# Mutations in a minibinder designed against ribosomal protein bL17

The target was large ribosomal subunit protein bL17 from the PVC group.

Target sequence: MQHARKKFRVGRTSSHNRCMLANMLKSLIHNERIETTLPKAKELRRHADKMITLAKKNTLAARRLAVGRLMVRYNTLTSKEARQVKAGDLSAYNVDRRVIGKLFDVLATRFSSRNGGYTRILKLQNRVGDNAQKCIIEFLA

Starting binder sequence: DEERYFKELMYEMFFALLEMEREGRFSARARRIERRAERQLYIQRTGSPEAKRAAYRRFLELYRQLQ

Folding the sequences together gives this model.
Amino acid sequence: MQHARKKFRVGRTSSHNRCMLANMLKSLIHNERIETTLPKAKELRRHADKMITLAKKNTLAARRLAVGRLMVRYNTLTSKEARQVKAGDLSAYNVDRRVIGKLFDVLATRFSSRNGGYTRILKLQNRVGDNAQKCIIEFLA
Amino acid sequence: DEERYFKELMYEMFFALLEMEREGRFSARARRIERRAERQLYIQRTGSPEAKRAAYRRFLELYRQLQ
């Protein structure tokens, strides 16, 4: 009898799954809580914990690695927008840039004295006829 | 204040290194500059006021070398 365990991971390495994971991570970092299914939350927890541990290093190399893992898109600024940013008006930054700042400046600082376990998963009531367990994943306070 | 200026300079260094990496120009020299810059960031977070001022000056010089 073959174990289906190997098949559980087949789609994880595809570029579609990486994009989905990166988007969910960005949403979790931005909002600090998201609703999803239990399997996705368990996978997301591992990656979120790794992202916090990475951010706690607070190095230039860690920031570059985080950009790659979150698939951050840096929008091009016009000369006017660049001047606005230098003057302190960050409205031209997209959400992706703000996520990197939140990760390194807010979340990493919040968890500086904790080693691992930066999120929790809270189960929700499932809808009738839907077998996927719904839950909330969120960063601890 | 000095911490604000240093943070702004840190982001300038970060974006320059990121651009080099994305363009396939992240050389051994750039990596060496990054490692030295990391040391100055550590000193800025942990050092005396005099050490922080010296770290800012060294970081600025490293940024100029990268350009």

All structures and binding effects were predicted by computation, and none was measured.

## Leu18Ala

Leu18Ala, in the binder's first helix, scored far above the starting design. Leucine had rested against target Arg64, Val67 and Tyr74, whereas alanine reached only Arg64 and Val67. Elsewhere, binder Arg4 and Tyr5 met target Lys86, and binder Glu8 formed a salt bridge with target Arg97, while some packing on target Leu60 and a hydrogen bond to target Asp105 disappeared. The smaller side chain may have let the helix settle into a better position. This mutant became the baseline.

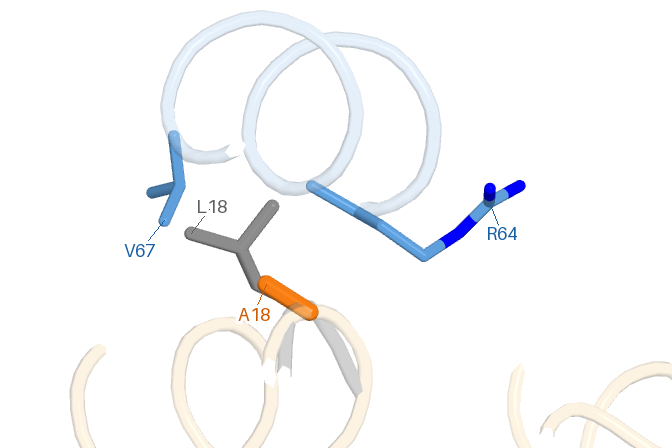
Leu18Ala with the old binder laid onto the new pose, showing the old side chain in gray, the new one in orange and target Arg64 and Val67 in blue. Here and below, any dashes link polar atoms that lie close in one sampled model; some don't hold up in repeat predictions, and the text doesn't count them.

## Lys7Arg, Ala18Ile and Glu34Tyr

Together, Lys7Arg, Ala18Ile and Glu34Tyr made binding far less likely, by the model, and were discarded. The mutant could not be placed reliably, so its contacts were unknown. Glu34, in the binder's second helix, had packed against target Leu60 and Ala61 and formed a salt bridge with target Arg64, which neutral tyrosine could not replace. Renewed bulk at position 18 may also have contributed.

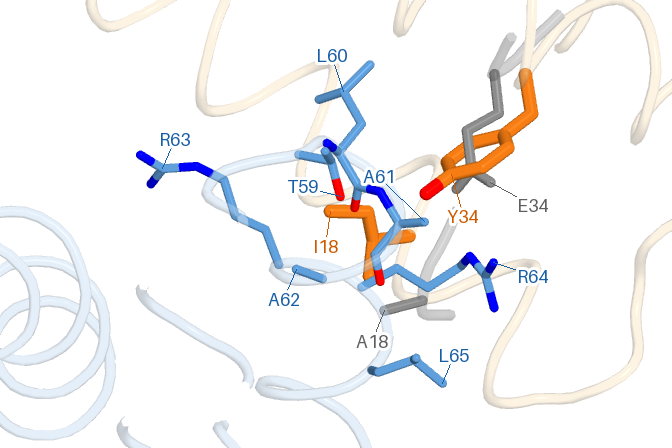
Glu34Tyr and Ala18Ile laid onto the baseline pose, near target Leu60, Ala61 and Arg64.

## Phe26Tyr

The loop mutation Phe26Tyr scored about level with the baseline and was not kept. The ring still lay against target Arg64, and tyrosine added a hydrogen bond to it. Binder Arg4 and Glu12, however, lost their packing on target Lys86 and Tyr74, respectively, perhaps offsetting the new bond.

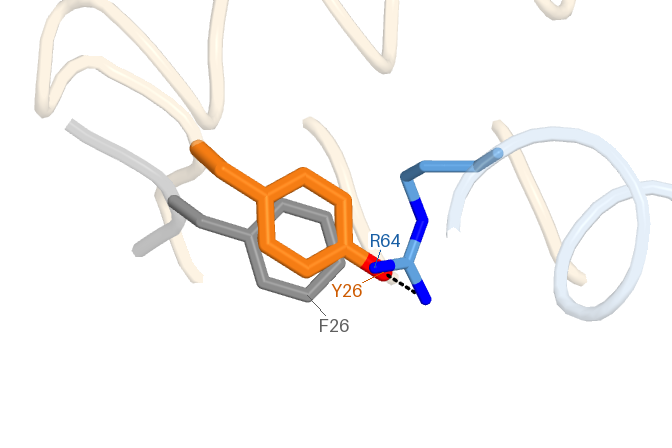
Phe26Tyr beside target Arg64.

## Phe14Met, Glu34Tyr and Glu38Arg

The mutant carrying Phe14Met, Glu34Tyr and Glu38Arg fell far below the baseline, which stayed in place. No dependable complex emerged. Binder Phe14 had sat among target Leu60, Arg63, Val67 and Ile100, and binder Glu38 had hydrogen-bonded to the backbone of target Leu60. Losing the aromatic ring or either acidic side chain could have explained the drop.

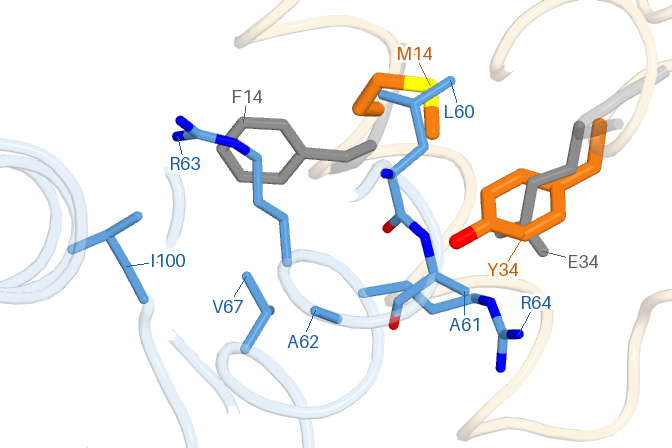
Phe14Met and Glu34Tyr laid onto the baseline pose, with target Leu60, Arg63, Arg64, Val67 and Ile100.

## Met10Glu, Phe26Gly and Glu34Tyr

By the model, the combination of Met10Glu, Phe26Gly and Glu34Tyr was much less likely to bind, and it was set aside. Its position on the target was uncertain. Binder Met10 had touched target Arg63, while binder Phe26 and Glu34 had both engaged target Arg64. Depriving Arg64 of a ring and a countercharge at once was a plausible cause, and glycine may also have loosened the loop.

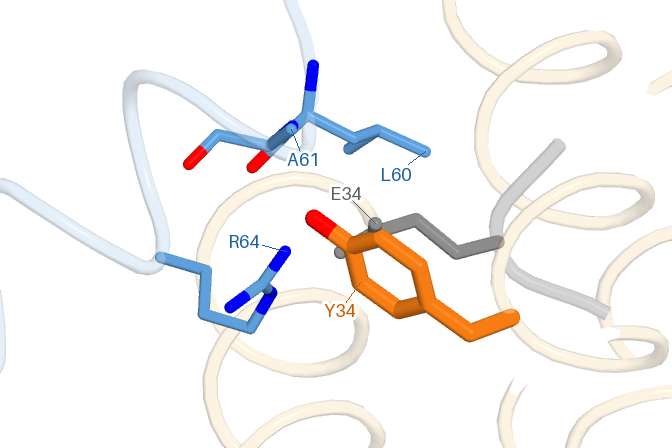
Glu34Tyr laid onto the baseline pose, with target Leu60, Ala61 and Arg64.

## Tyr42Glu

Tyr42Glu left the score essentially unchanged and was not adopted. Neither side chain made a lasting target contact from this second-helix position, which probably explained the tolerance. Packing of binder Arg4 on target Lys86 and of binder Glu12 on target Tyr74 lapsed without evident cost.

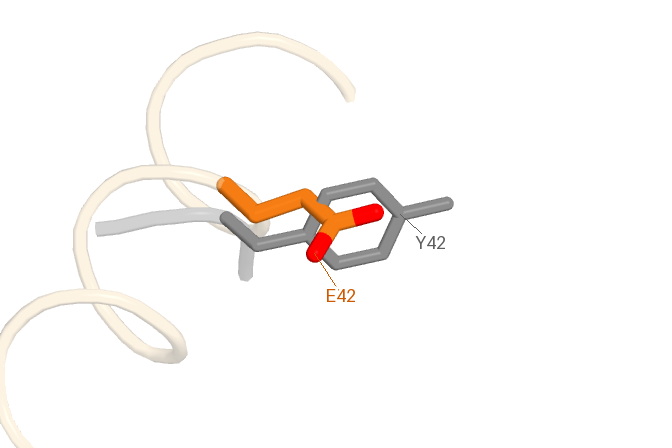
Tyr42Glu, with no target residue near enough to be drawn.

## Tyr5Trp

With Tyr5Trp, the binder was about as likely to bind as before, by the model, so tyrosine stayed. Near the start of the first helix, it had packed against target Lys86, which the larger tryptophan only grazed. Binder Arg4 also lost its packing on that lysine, while binder Glu8 gained contact with target Tyr93.

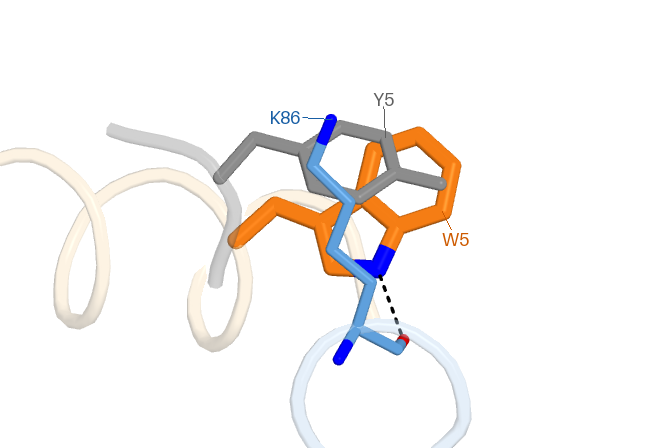
Tyr5Trp beside target Lys86.

## Phe14Arg

Phe14Arg alone scored far below the baseline and was rejected. No reliable binding arrangement was found. The phenyl ring had contacted target Leu60, Val67 and Ile100 as well as Arg63. Arginine would have brought a positive charge onto this largely nonpolar patch, next to another positive charge, so both burial and repulsion probably worked against it.

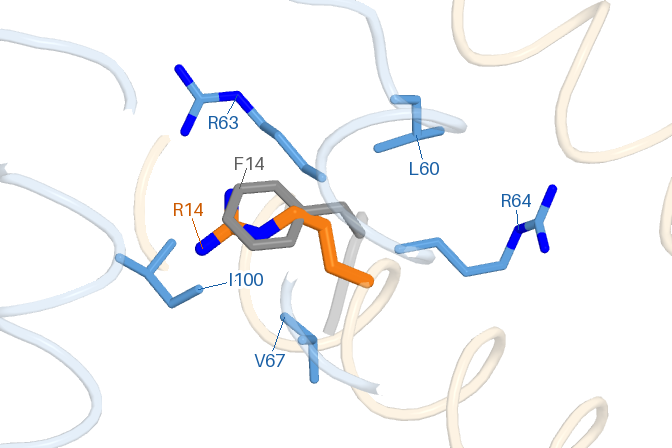
Phe14Arg among target Leu60, Arg63, Arg64, Val67 and Ile100.

## Met10Ile, Phe26Tyr and Ser48Asp

Met10Ile, Phe26Tyr and Ser48Asp together scored above the baseline, and all were carried forward. Binder Met10 had packed against target Arg63, whereas isoleucine only brushed it and target Leu60. Binder Tyr26 again hydrogen-bonded to target Arg64, and loop position 48 had no persistent contact before or after. Binder Arg4 gained packing on target Val85 and Leu90, as did binder Glu8 on target Tyr93. Since Phe26Tyr alone had been neutral, the gain seemed to require at least one of the other mutations.

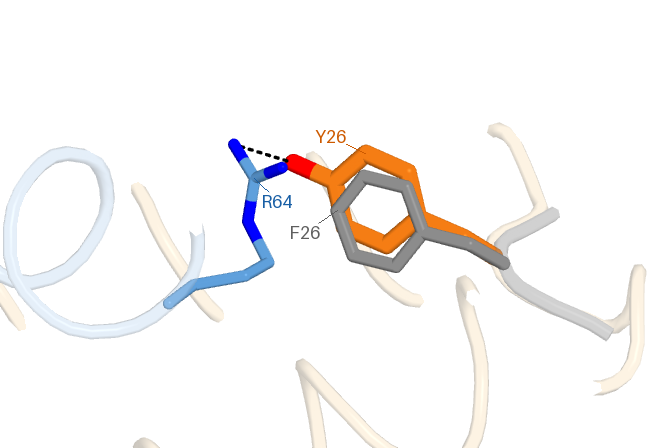
The Phe26Tyr site with target Arg64.

## Lys7Ser, Tyr26Phe and Ala37Leu

Combining Lys7Ser, Tyr26Phe and Ala37Leu put the score far below the new baseline, and none was retained. Binder position 7 still only skimmed target Arg97, while Leu37 packed on target Leu60 more fully than alanine had. Hydrogen bonds were lost from binder position 26 to target Arg64 and from binder Glu12 to target Tyr74. These modest changes did not readily explain so large a fall.

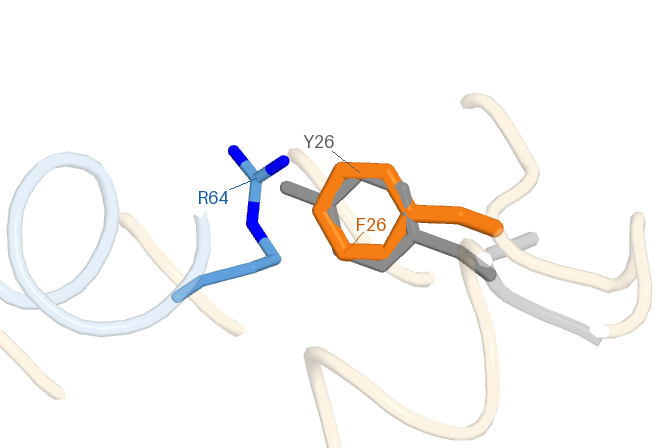
Tyr26Phe beside target Arg64.

## Arg4Tyr, Glu34Ile and Leu41Ile

The model rated the Arg4Tyr, Glu34Ile and Leu41Ile mutant far less likely to bind, and the baseline stood. Its contacts could not be assigned. Binder Arg4 had lain against target Val85, Lys86 and Leu90 and hydrogen-bonded to target Tyr93, and binder Leu41 had packed on target Leu60. Either site may have suffered, and isoleucine at position 34 could not have kept the salt bridge to target Arg64.

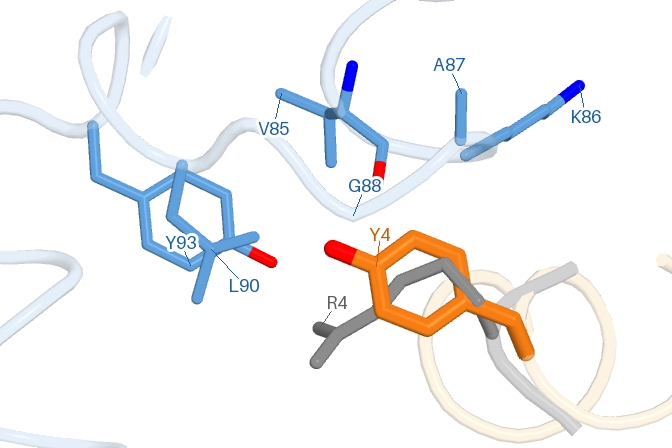
Arg4Tyr laid onto the baseline pose, with target Val85, Lys86, Leu90 and Tyr93.

## Phe14Leu, Leu17Val and Glu21Lys

The first-helix mutations Phe14Leu, Leu17Val and Glu21Lys scored far below the baseline and were dropped. No trustworthy pose resulted. Smaller side chains may have thinned the packing of binder position 14 on target Arg63, Val67 and Ile100, and of position 17 on target Arg64. Glu21Lys also replaced a salt-bridge partner of Arg64 with a like charge, but these effects could not be separated.

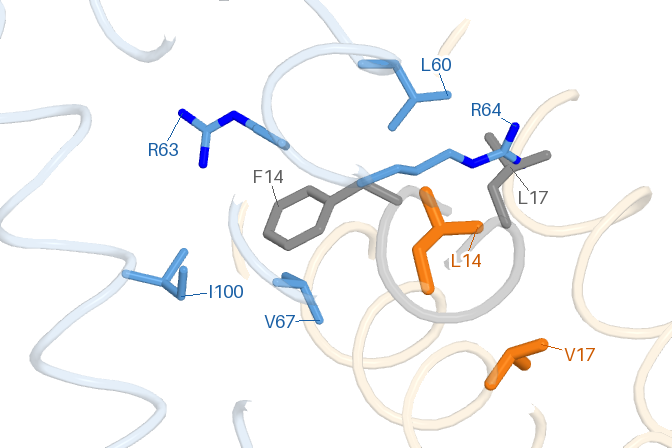
Phe14Leu and Leu17Val with target Arg63, Arg64, Val67 and Ile100.

## Glu34Asp

Glu34Asp made the binder far less likely to bind, by the model, so glutamate remained. It had packed against target Ala61 and paired with target Arg64, whereas the mutant had no well-defined placement. Aspartate kept the charge but was shorter by a methylene group, suggesting that reach mattered. Its weaker preference for helices may have added to the cost.

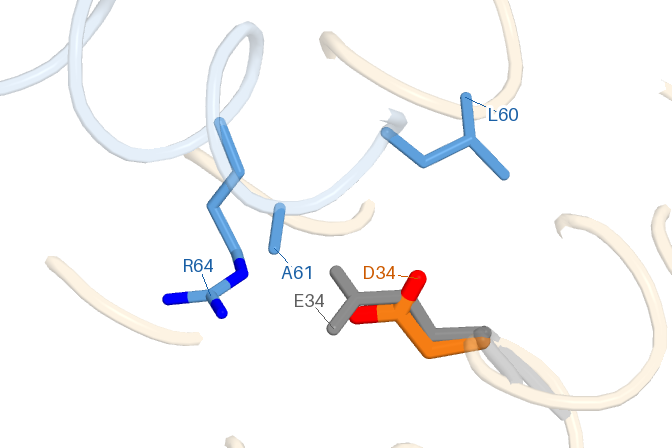
Glu34Asp laid onto the baseline pose, with target Leu60, Ala61 and Arg64.

## Phe15His

Phe15His scored on a par with the baseline and was not taken forward. From the first helix, phenylalanine had packed against target Val67, Val72, Arg73 and Tyr74. Histidine kept the packing on Val67 and Tyr74 and hydrogen-bonded to the backbone of Val72 and Tyr74, while binder Tyr11 gained packing on target Asn75. Polar bonds to this target loop apparently compensated for the lost packing.

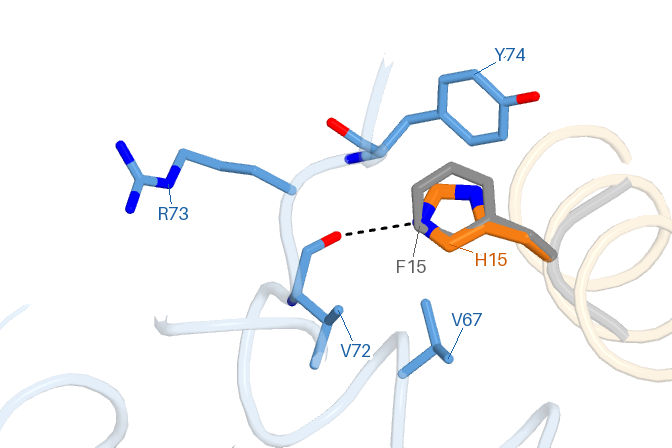
Phe15His with target Val67, Val72, Arg73 and Tyr74.

## Tyr26Phe, Leu41Ala and Arg45Met

With Tyr26Phe, Leu41Ala and Arg45Met, the score sank far below the baseline, which was retained. The bound arrangement was unresolved. Phenylalanine lacked the hydroxyl for bonding to target Arg64, and alanine offered target Leu60 much less surface than leucine had. Binder Arg45 had made only slight contact with target Asn58. Lost packing was one possible cause, but no mutation was isolated.

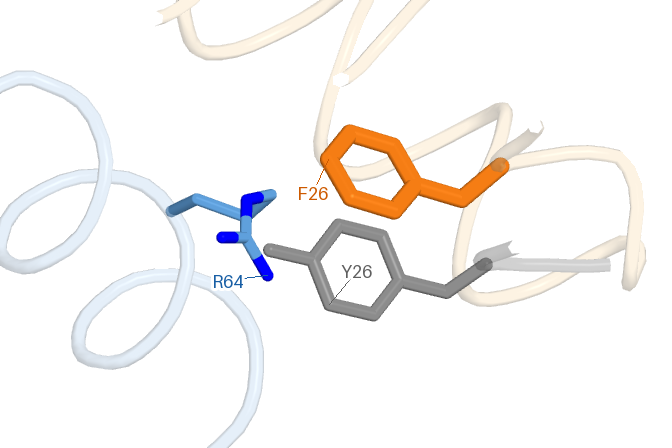
The Tyr26Phe site with target Arg64.

## Tyr5Asp, Leu41Arg and Tyr42Arg

Tyr5Asp, Leu41Arg and Tyr42Arg left binding about equally likely, by the model, and were not kept. Binder Asp5 preserved the packing on target Lys86 and added a salt bridge. Binder Arg41 still lay against target Leu60 and formed hydrogen bonds with target Asn58, but approached the like charge of target Arg63. Position 42 newly brushed target Thr59. The gains may have been balanced by that repulsion and by lost packing from binder Arg4 and Met13.

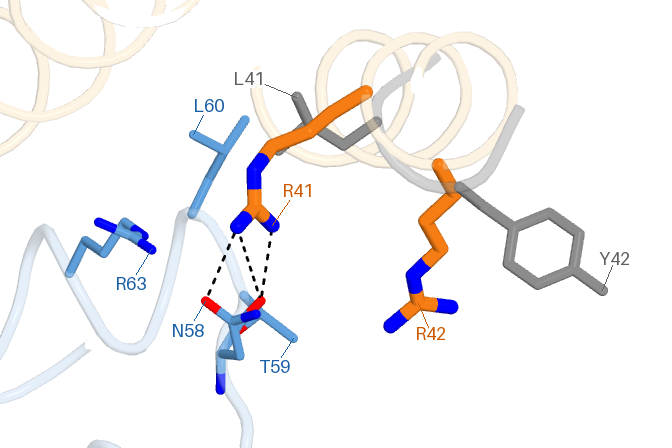
Leu41Arg and Tyr42Arg with target Asn58, Thr59, Leu60 and Arg63.

## Arg4Lys, Glu12Gln and Glu34Asp

The Arg4Lys, Glu12Gln and Glu34Asp mutant scored far below the baseline and was discarded. It could not be positioned with confidence. Hydrogen bonds from binder Arg4 to target Tyr93 and from binder Glu12 to target Tyr74 may have been disturbed. However, Glu34Asp alone had already caused a large drop, so little could be inferred about the other mutations.

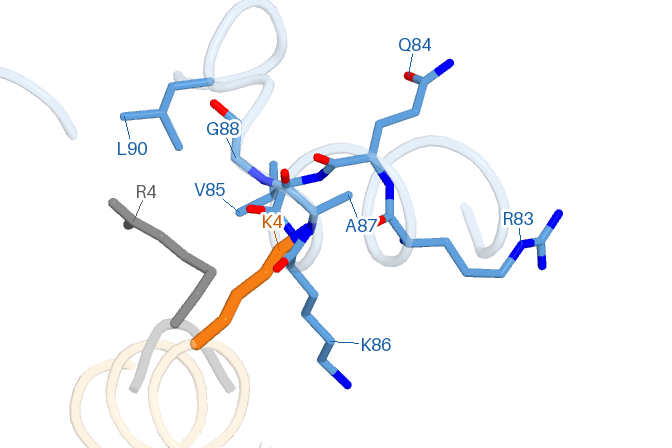
Arg4Lys laid onto the baseline pose, with target Val85, Lys86 and Leu90.

## Met10Ile, Leu18Ala, Phe26Tyr and Ser48Asp combined

The best design carried Met10Ile, Leu18Ala, Phe26Tyr and Ser48Asp. It scored far above the starting design, and its interface was predicted with confidence.

Final binder sequence: DEERYFKELIYEMFFALAEMEREGRYSARARRIERRAERQLYIQRTGDPEAKRAAYRRFLELYRQLQ

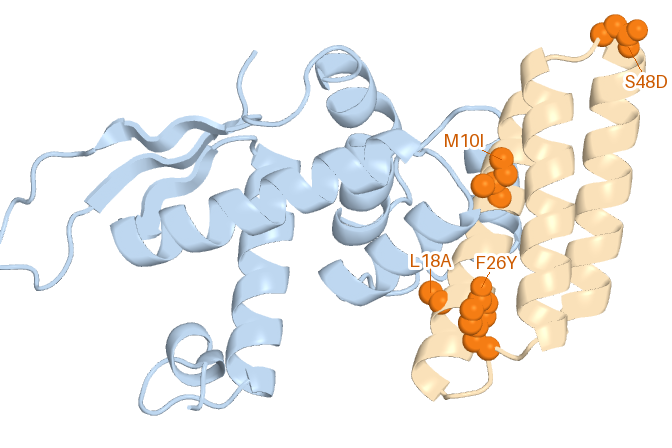
The final complex, with the target in pale blue, the binder in pale orange and the side chains differing from the start as orange spheres.

The predictions favored a binder that surrounded target Arg64 with glutamates at positions 21 and 34, leucine at 17 and an aromatic ring at 26. Single mutations gave the clearest preferences: small alanine over leucine at 18, glutamate over the shorter aspartate at 34, and phenylalanine over arginine at 14, facing target Val67 and Ile100.

On one side, binder Arg4 and Glu8 bonded to target Tyr93, Glu8 also paired with target Arg97, and binder Tyr11, Glu12 and Phe15 met target Tyr74, with histidine equally acceptable at 15. On the other, binder Met13, Glu38, Leu41 and Phe59 engaged target Leu60, and position 41 appeared to suit a side chain long enough to reach it. Binder positions 5 and 42 tolerated varied chemistry.

The predictions argued most directly against bulk at binder position 18, positive charge at 14 and replacement of Glu34. Smaller side chains at 14, 17 or 41 and charge reversal at 21 also appeared in low-scoring mutants, but only alongside other mutations.